# Reading a nanobody interface with the ribonuclease P protein

The starting design was a nanobody (VHH) modelled against the protein component of ribonuclease P from Gammaproteobacteria. All structures were computed, and every effect on binding was predicted rather than measured.

Target sequence: MSTEAFPKTARLLNARDYKPVFDHSRYKVSNKHFLFLATASQARRPRIGLVIAKKHIPKAVQRNRLKRALREAFRLHQANIPLIDIVVLARKDADKLPPVELRSMINKLIDDIITREARDTKEKDKKATRQQETLHK

Starting nanobody: EVQLVESGGGLVQPGGSLRLSCAASGFNFGYSYMSWVRQAPGKGLEWVATITSTSAYKDYVDSVKGRFTISRDNAKKSLYLQMNSLRAEDTAVYYCAKFNYRRRLYEYRGQGTLVTVSS

Backbone model:
């Protein structure tokens, strides 16, 4: 299957999937419009769950627009996302971002989560004397 | 299929500068992390620098910090390496690589571009 596919296994489906992320988040990245929480995944792939509350984003069409944008960004980045589960919470006015700004913001937040995990792993590798990976051609 | 084509190498004196370019195709460049790696004559491959998909984060091997700058132009699907204050130990074939962060794998496909730093 393409690394760009978005199968059901890439989703947090129920409270049991979401709870560890809320309870034990290791990485938090946020701005005015979104909060990203992440912790180690129990699955053999990265996963995403979305919390887009009606109280913050009243119109269903806008909630669906945000869901599509978040899933698409996750799908396109998933080859670079480590084995973490990500929960995204939408904040007030996230629905008012133009499409280009929304995509840019989501991409930046995904980069920030990946960078946070990368820095954490790099610090552990320094203590374990490991810095570089095998090159493949 | 991933295709990466390096250019911009050459012969330069110590202290000189070169700018390497990499043209990318066959994958979603703007969503990929990219790296430069190099191989000195008779030696193994060495990671040089990595840049994230949005350029939000850049990292370098200690020996080139302050002298090399990695950059990208997502609209042109191009990766760059500005190399200043070149030293003899920077002599190597430089490869552009797609970096798979989750698997810690560098995928390089091009012939590389030779940088020779010599008096």
């Amino acid at each position: 299957m393409s690394t760009e596919a978005f199968p059901k296994t890439a989703r947090l489906l129920n409270a049991r999937d979401y709870k560890p992320v809320f309870d034990h988040s290791r990485y938090k990245v946020s701005n005015k419009h979104f909060l990203f929480l992440a912790t180690a995944s129990q699955a053999r792939r990265p996963r995403i769950g979305l919390v887009i509350a009606k109280k913050h984003i009243p119109k269903a069409v806008q909630r669906n627009r945000l869901k599509r944008a978040l899933r698409e960004a996750f799908r396109l980045h998933q080859a670079n996302i480590p084995l973490i589960d990500i929960v995204v919470l939408a904040r007030k006015d996230a629905d008012k971002l133009p499409p280009v700004e929304l995509r840019s913001m989501i991409n930046k937040l995904i980069d920030d989560i990946i960078t946070r995990e990368a820095r954490d792993t790099k610090e552990k590798d320094k203590k374990a004397t490991r810095q570089q990976e095998t090159l493949h051609k | 299929e991933v295709q990466l084509v390096e250019s911009g190498g050459g012969l330069v004196q110590p202290g000189g500068s070169l700018r390497l370019s990499c043209a990318a195709s066959g994958f979603n460049f703007g969503y990929s992390y990219m790296s430069w790696v190099r191989q000195a004559p008779g030696k193994g491959l060495e990671w040089v620098a990595t840049i994230t998909s949005t350029s939000a984060y850049k990292d370098y091997v200690d020996s080139v910090k302050g002298r090399f700058t990695i950059s990208r132009d997502n609209a042109k699907k191009s990766l760059y390496l500005q190399m200043n204050s070149l030293r003899a130990e920077d002599t190597a074939v430089y490869y552009c690589a797609k970096f798979n962060y989750r698997r810690r794998l560098y995928e390089y496909r091009g012939q590389g571009t030779l940088v020779t730093v010599s008096s």

Residues are numbered sequentially along each chain, not by an antibody scheme. The binder's CDR2 loop lay against a target helix, where Thr52, Ser53 and Thr54, joined by Tyr33 of CDR1, hydrogen-bonded to the target's Asp111. In CDR3, Tyr101 and Arg102 rested on the target segment from Gln78 to Leu83. Each trial mutated the baseline, meaning the best binder up to that point.

## 1. Tyr101 to Phe

Tyr101 packed against target Asn80, Pro82, Ile114 and Ala118, and its side chain hydrogen-bonded to Glu117 and the Ala118 backbone. Phe scored far below the baseline and could not be placed with confidence. Since Phe lacks only the hydroxyl, that group's bonds probably helped anchor CDR3.

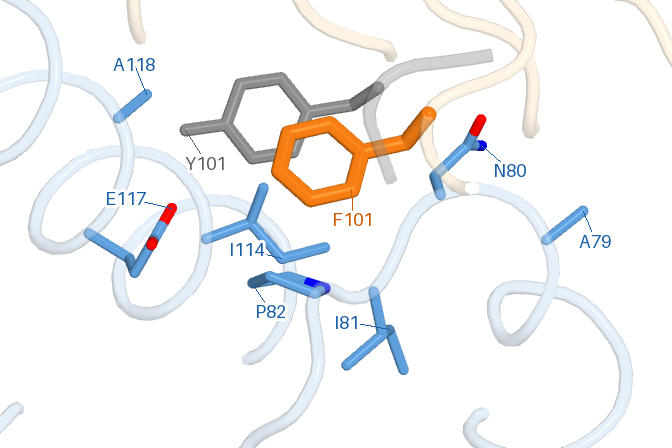
Tyr101 to Phe, with the old side chain gray, the new one orange, and target residues including Asn80, Glu117 and Ala118 blue. Each close-up shows one of several predicted models, with close polar atoms joined by dashes; some don't hold up in repeat predictions, and the text doesn't count them.

## 2. Ala56 to Ser and Phe99 to Tyr

Ala56 in CDR2 rested on target Lys108, while Phe99 in CDR3 grazed target Asn80. The pair gave a predicted gain and became the baseline. Both positions kept those contacts. Elsewhere, binder Asn100 gained a hydrogen bond to the target's Ala79 backbone, while binder Tyr31 and Thr52 lost theirs to the target. The contacts do not clearly explain the gain, and neither mutation can be credited alone.

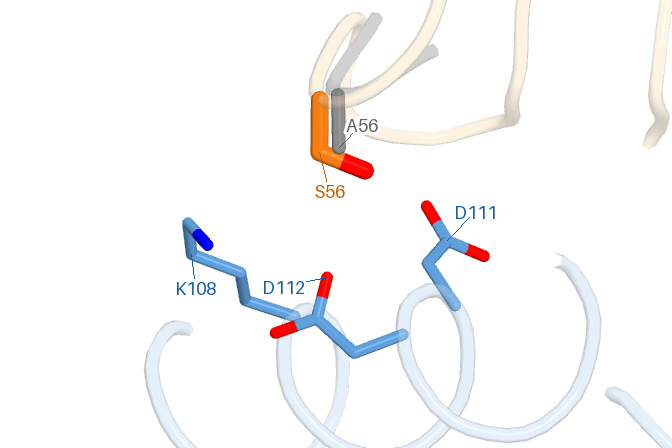
Ala56 to Ser beside target Lys108, Asp111 and Asp112.

## 3. Thr54 to Ile

Thr54 lay against target Asn107, Lys108 and Asp111, bonding to Asp111 through both backbone and side chain. The mutation brought a large predicted loss. Ile still touched Asn107 and Lys108 but no longer bonded to Asp111, suggesting that a hydroxyl suits this carboxylate better than a hydrocarbon does.

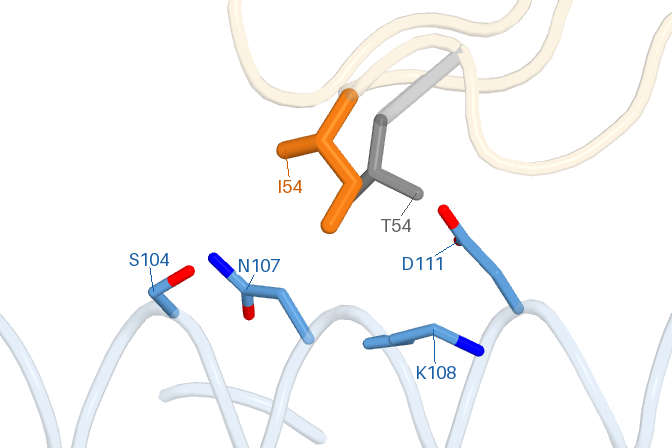
Thr54 to Ile with target Asn107, Lys108 and Asp111.

## 4. Thr54 to Trp and Asn100 to Tyr

Thr54 bonded to target Asp111, and Asn100 in CDR3 to the target's Ala79 backbone. This variant scored below the baseline. Trp spread its packing to target Ser104 and kept the backbone bond to Asp111, but the side-chain bond disappeared. Tyr100 only brushed target Asn80. Either missing hydrogen bond could have contributed.

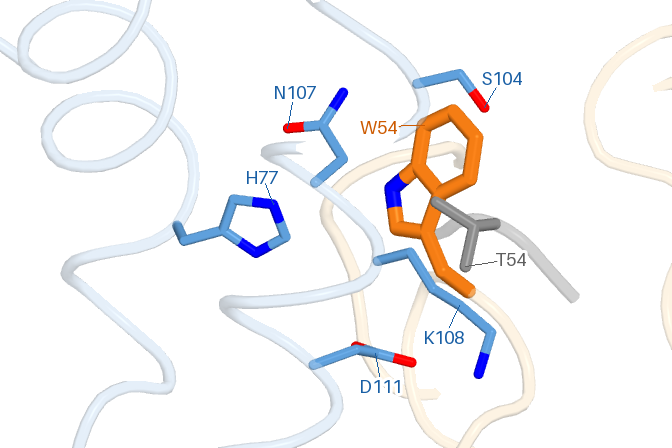
Thr54 to Trp near target Ser104, Asn107, Lys108 and Asp111.

## 5. Arg102 to Phe

Arg102 hydrogen-bonded to the target backbone at Gln78 and Ile81 and leaned on Ala79, Ile81 and Pro82. With Phe, the predicted loss was large, and no reliable binding arrangement emerged. A phenyl ring cannot donate hydrogen bonds to backbone carbonyls as arginine does, which may explain the result.

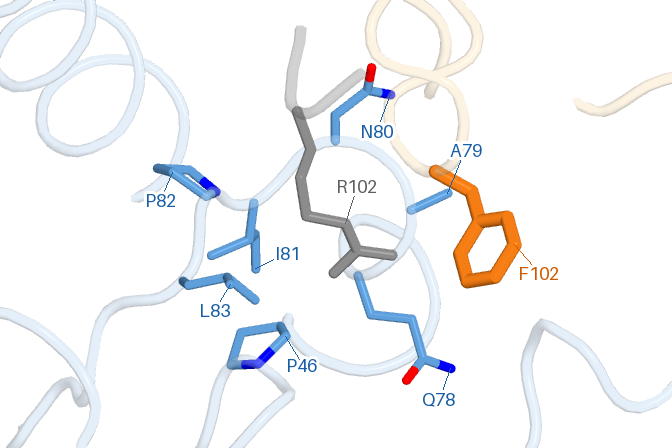
Arg102 to Phe, laid onto the earlier design's pose, with target Gln78, Ile81 and Pro82.

## 6. Arg104 to Ser

Arg104 in CDR3 touched target Thr121 and formed a salt bridge with Asp125, though it also lay near the target's positive Arg130. Ser scored far below the baseline, leaving the binder's placement uncertain. Arginine's reach and charge may have been worth more than relief from the nearby repulsion.

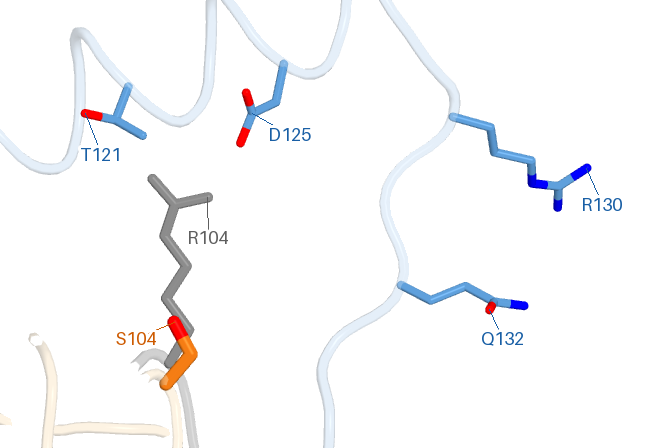
Arg104 to Ser among target Thr121, Asp125 and Arg130.

## 7. Ser53 to Phe

Ser53 bonded through its backbone to target Asp111. A large predicted loss followed the mutation, and the complex could not be modelled confidently. Phe has the same backbone donor, so the likelier problem was a bulky ring where CDR2 approaches the helix.

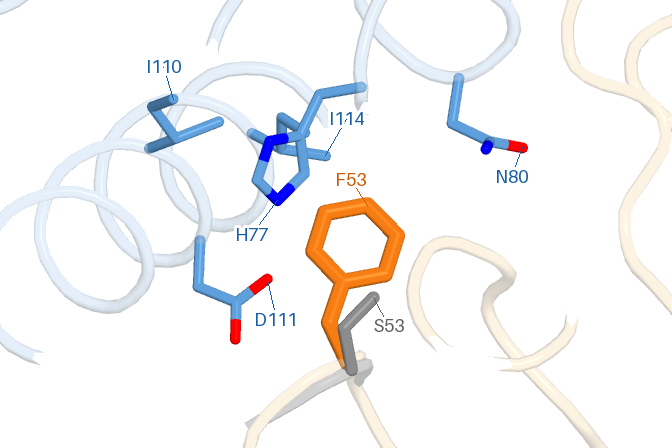
Ser53 to Phe with target His77, Asn80, Asp111 and Ile114.

## 8. Tyr99 to Asp

Tyr99 made only glancing contact with target Asn80. Asp scored far below the baseline. It was just as peripheral, but the binder shifted: Ser53 lost its bond to target Asp111, and Tyr101 lost its bond to target Asn80 and its packing on Ile114. An aromatic ring here may support the binding loops from within.

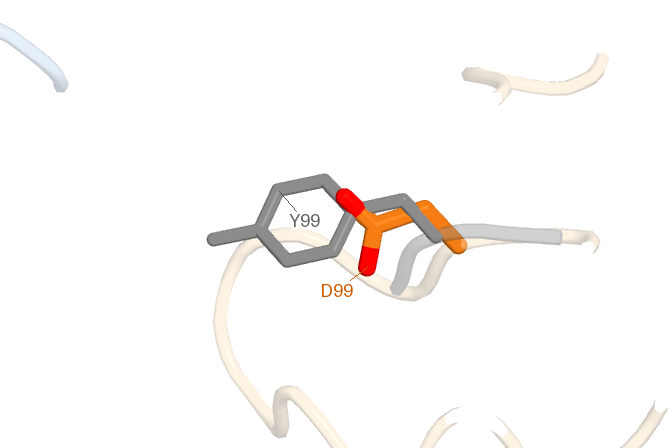
Tyr99 to Asp, with no target residue close enough to be drawn.

## 9. Asn100 to Pro and Arg102 to Glu

Both residues bonded to the target backbone, Asn100 at Ala79 and Arg102 at Gln78 and Ile81. Together the mutations produced a large predicted loss, with no dependable structure of the complex. Pro could have distorted CDR3, and Glu is a poor partner for carbonyl oxygens, but their effects were not separated.

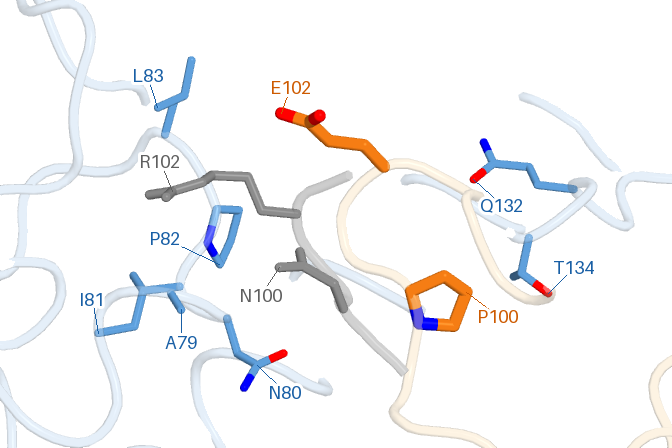
Arg102 to Glu and Asn100 to Pro, laid onto the earlier design's pose, near target Ala79 through Leu83.

## 10. Tyr33 to Ile and Arg104 to Gly

Tyr33 bonded to target Asp111 and packed against it and Ile114; Arg104 met target Thr121 and Asp125. The variant scored far below the baseline, and its position on the target was unresolved. Losing the aromatic ring, losing the salt bridge or loosening CDR3 with glycine could each have mattered.

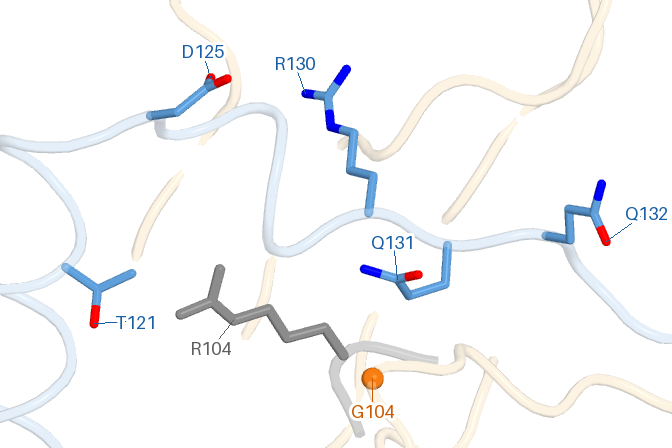
Arg104 to Gly beside target Thr121, Asp125 and Arg130.

## 11. Thr52 to Lys and Glu107 to Tyr

Thr52 sat against target Asp111, while Glu107 in CDR3 scarcely reached target Leu135. The result was a large predicted loss, without a trustworthy pose. Although Lys complements aspartate in charge, it may have been too long for this spot. The Tyr mutation could also have been responsible.

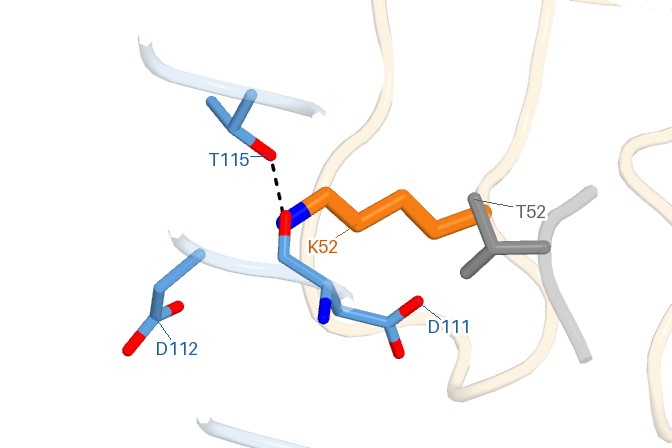
Thr52 to Lys with target Asp111, Asp112 and Thr115.

## 12. Arg102 to Ala and Tyr108 to Thr

Arg102 held the target backbone at Gln78 and Ile81, and Tyr108 in CDR3 lay on target Thr134 and His136. This pair scored far below the baseline. Ala102 only skimmed the target from Ala79 to Pro82, while Thr108 hydrogen-bonded to His136. Losing arginine's bonds is a plausible cause, consistent with trial 5, though it was not isolated here.

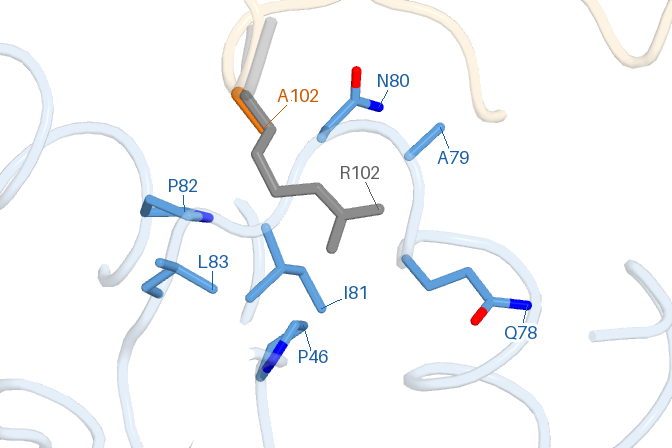
Arg102 to Ala near target Pro46 and Gln78 through Leu83.

## 13. Tyr33 to Trp

Tyr33 contacted target Asp111 and Ile114, offering its hydroxyl to the aspartate. Trp scored above the baseline and was carried forward. It gave up that bond and packed on target Asn80 and Ile114, while binder Tyr31 and Thr52 regained hydrogen bonds to Asn80 and Asp111, respectively. The broader ring may have filled this space better, leaving CDR2 to satisfy the carboxylate.

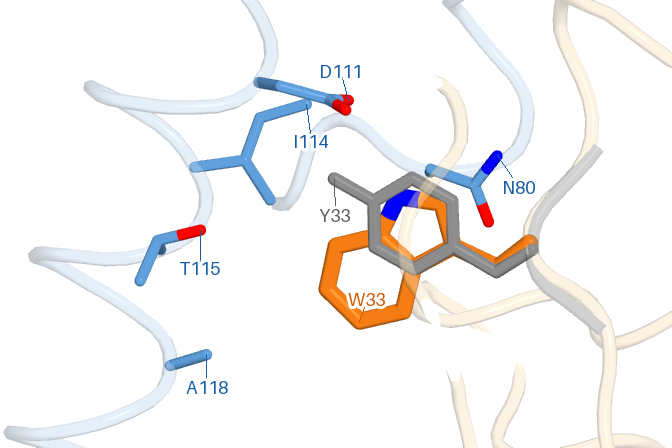
Tyr33 to Trp among target Asn80, Asp111 and Ile114.

## 14. Thr52 to Ser

Thr52 now hydrogen-bonded to target Asp111. Ser brought a predicted gain and joined the baseline. The bond survived, binder Ser53 added a side-chain bond to Asp111, and binder Ser56 gained bonds to target Lys108 and Asp111. Removing a methyl group while keeping the hydroxyl probably let CDR2 settle more snugly against the helix.

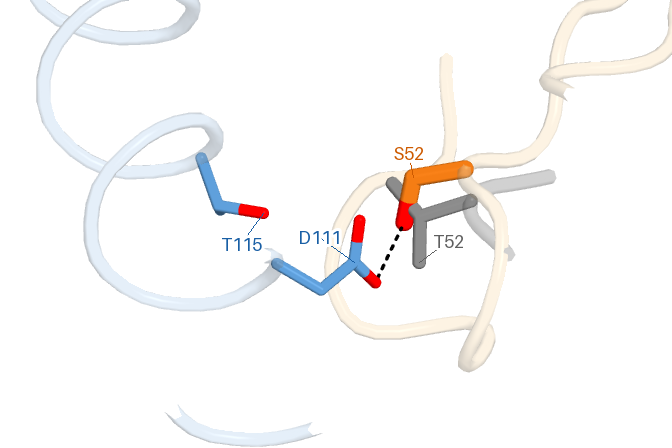
Thr52 to Ser beside target Asp111 and Thr115.

## 15. Tyr57 to Phe and Asp59 to Gln

In CDR2, Tyr57 lay across target Thr115, Ala118 and Arg119, and Asp59 formed a salt bridge with target Lys122. The predicted loss was large. Phe retained only the Thr115 contact, neutral Gln hardly met Lys122, and the bonds gained in trial 14 disappeared. Either mutation may have unsettled the whole loop.

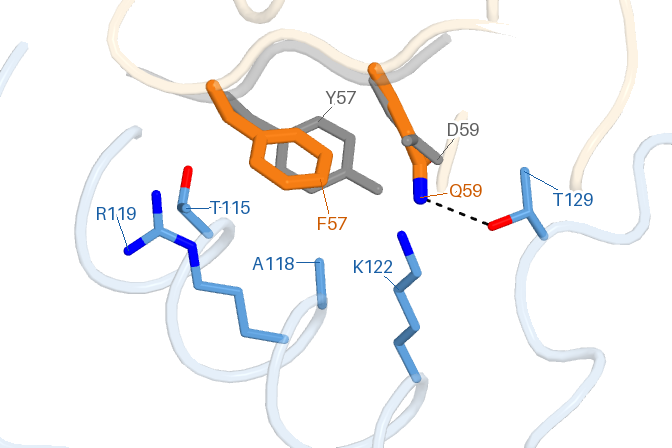
Tyr57 to Phe and Asp59 to Gln with target Thr115, Ala118, Arg119 and Lys122.

## 16. Ser56 to Gly and Arg102 to Tyr

Ser56 bonded to target Lys108, Asp111, Asp112 and Arg119, and Arg102 to the target backbone at Gln78, Ala79 and Ile81. The variant scored far below the baseline. Gly kept only a faint contact with Arg119. Tyr bonded instead to the target's Arg44 backbone and packed on Pro46 and Leu83. Both polar networks were disrupted, so either could account for the loss.

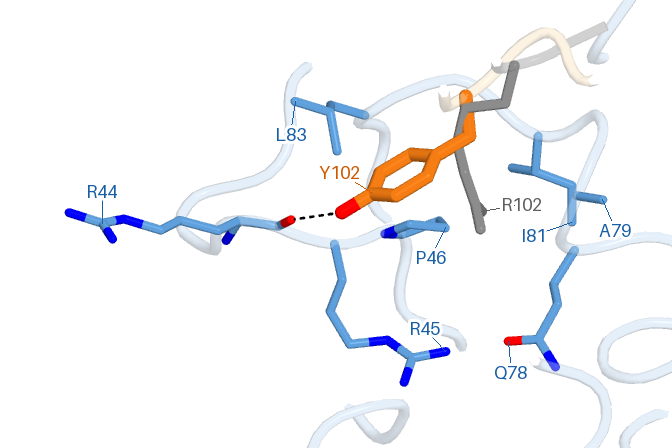
Arg102 to Tyr near target Arg44, Pro46, Ile81 and Leu83.

## 17. Ser56 to Gln and Tyr99 to Glu

Ser56 belonged to the network around target Asp111, while Tyr99 lightly touched target Asn80. These mutations gave a large predicted loss. The binder shifted, Gln contacted only target Lys108, and Glu remained marginal. Binder Tyr101 lost the same contacts as in trial 8, again suggesting that an acid at position 99 disturbs CDR3, although the longer Gln may also have fitted poorly.

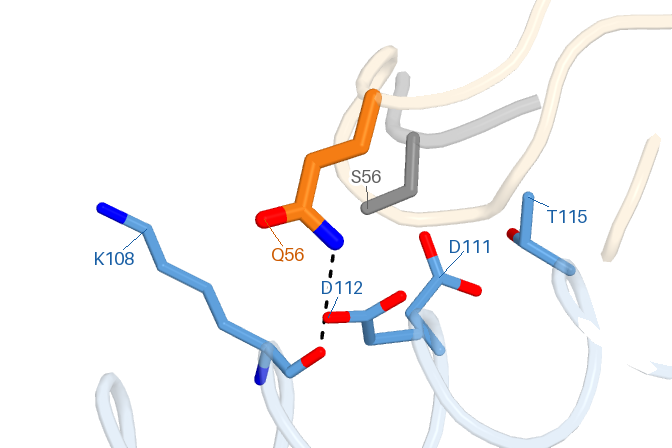
Ser56 to Gln with target Lys108, Asp111, Asp112 and Thr115.

## The resulting design

The best design came from trial 14 and scored far above the start, with a confidently predicted interface. It carried Tyr33 to Trp, Thr52 to Ser, Ala56 to Ser and Phe99 to Tyr.

Final nanobody: EVQLVESGGGLVQPGGSLRLSCAASGFNFGYSWMSWVRQAPGKGLEWVATISSTSSYKDYVDSVKGRFTISRDNAKKSLYLQMNSLRAEDTAVYYCAKYNYRRRLYEYRGQGTLVTVSS

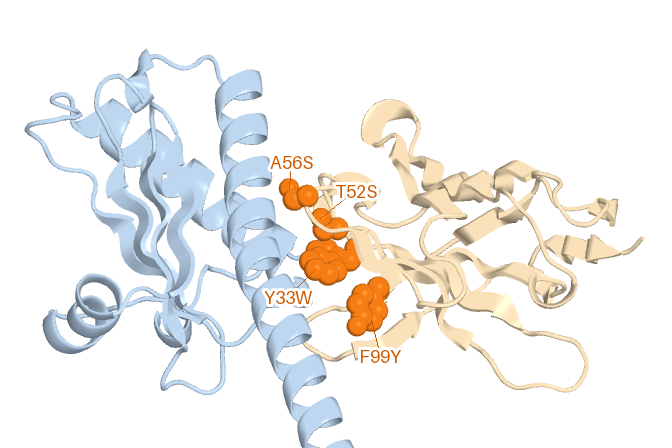
The whole final complex, with the target pale blue, the binder pale orange and side chains that differ from the start as orange spheres.

## What this target wants from a binder

The predictions favored small hydroxyl-bearing side chains around target Asp111: Ser at binder positions 52, 53 and 56, and Thr at 54. Beside them, Trp33 was preferred to Tyr for covering target Asn80 and Ile114. Binder Tyr57 and Asp59, tested only together, extended the interface along the helix to target Lys122.

In CDR3, the predictions favored Tyr101, with its ring on the target and its hydroxyl toward Glu117, and Arg102, bonding to the target backbone around Gln78 and Ile81. They also favored an aromatic residue at 99 and keeping Arg104, although neither was among the main final contacts.

The changes to avoid, by these predictions, were bulky or nonpolar replacements in the CDR2 hydroxyl cluster, an acid at position 99, removal of the Tyr101 hydroxyl, and replacement of Arg102 or Arg104.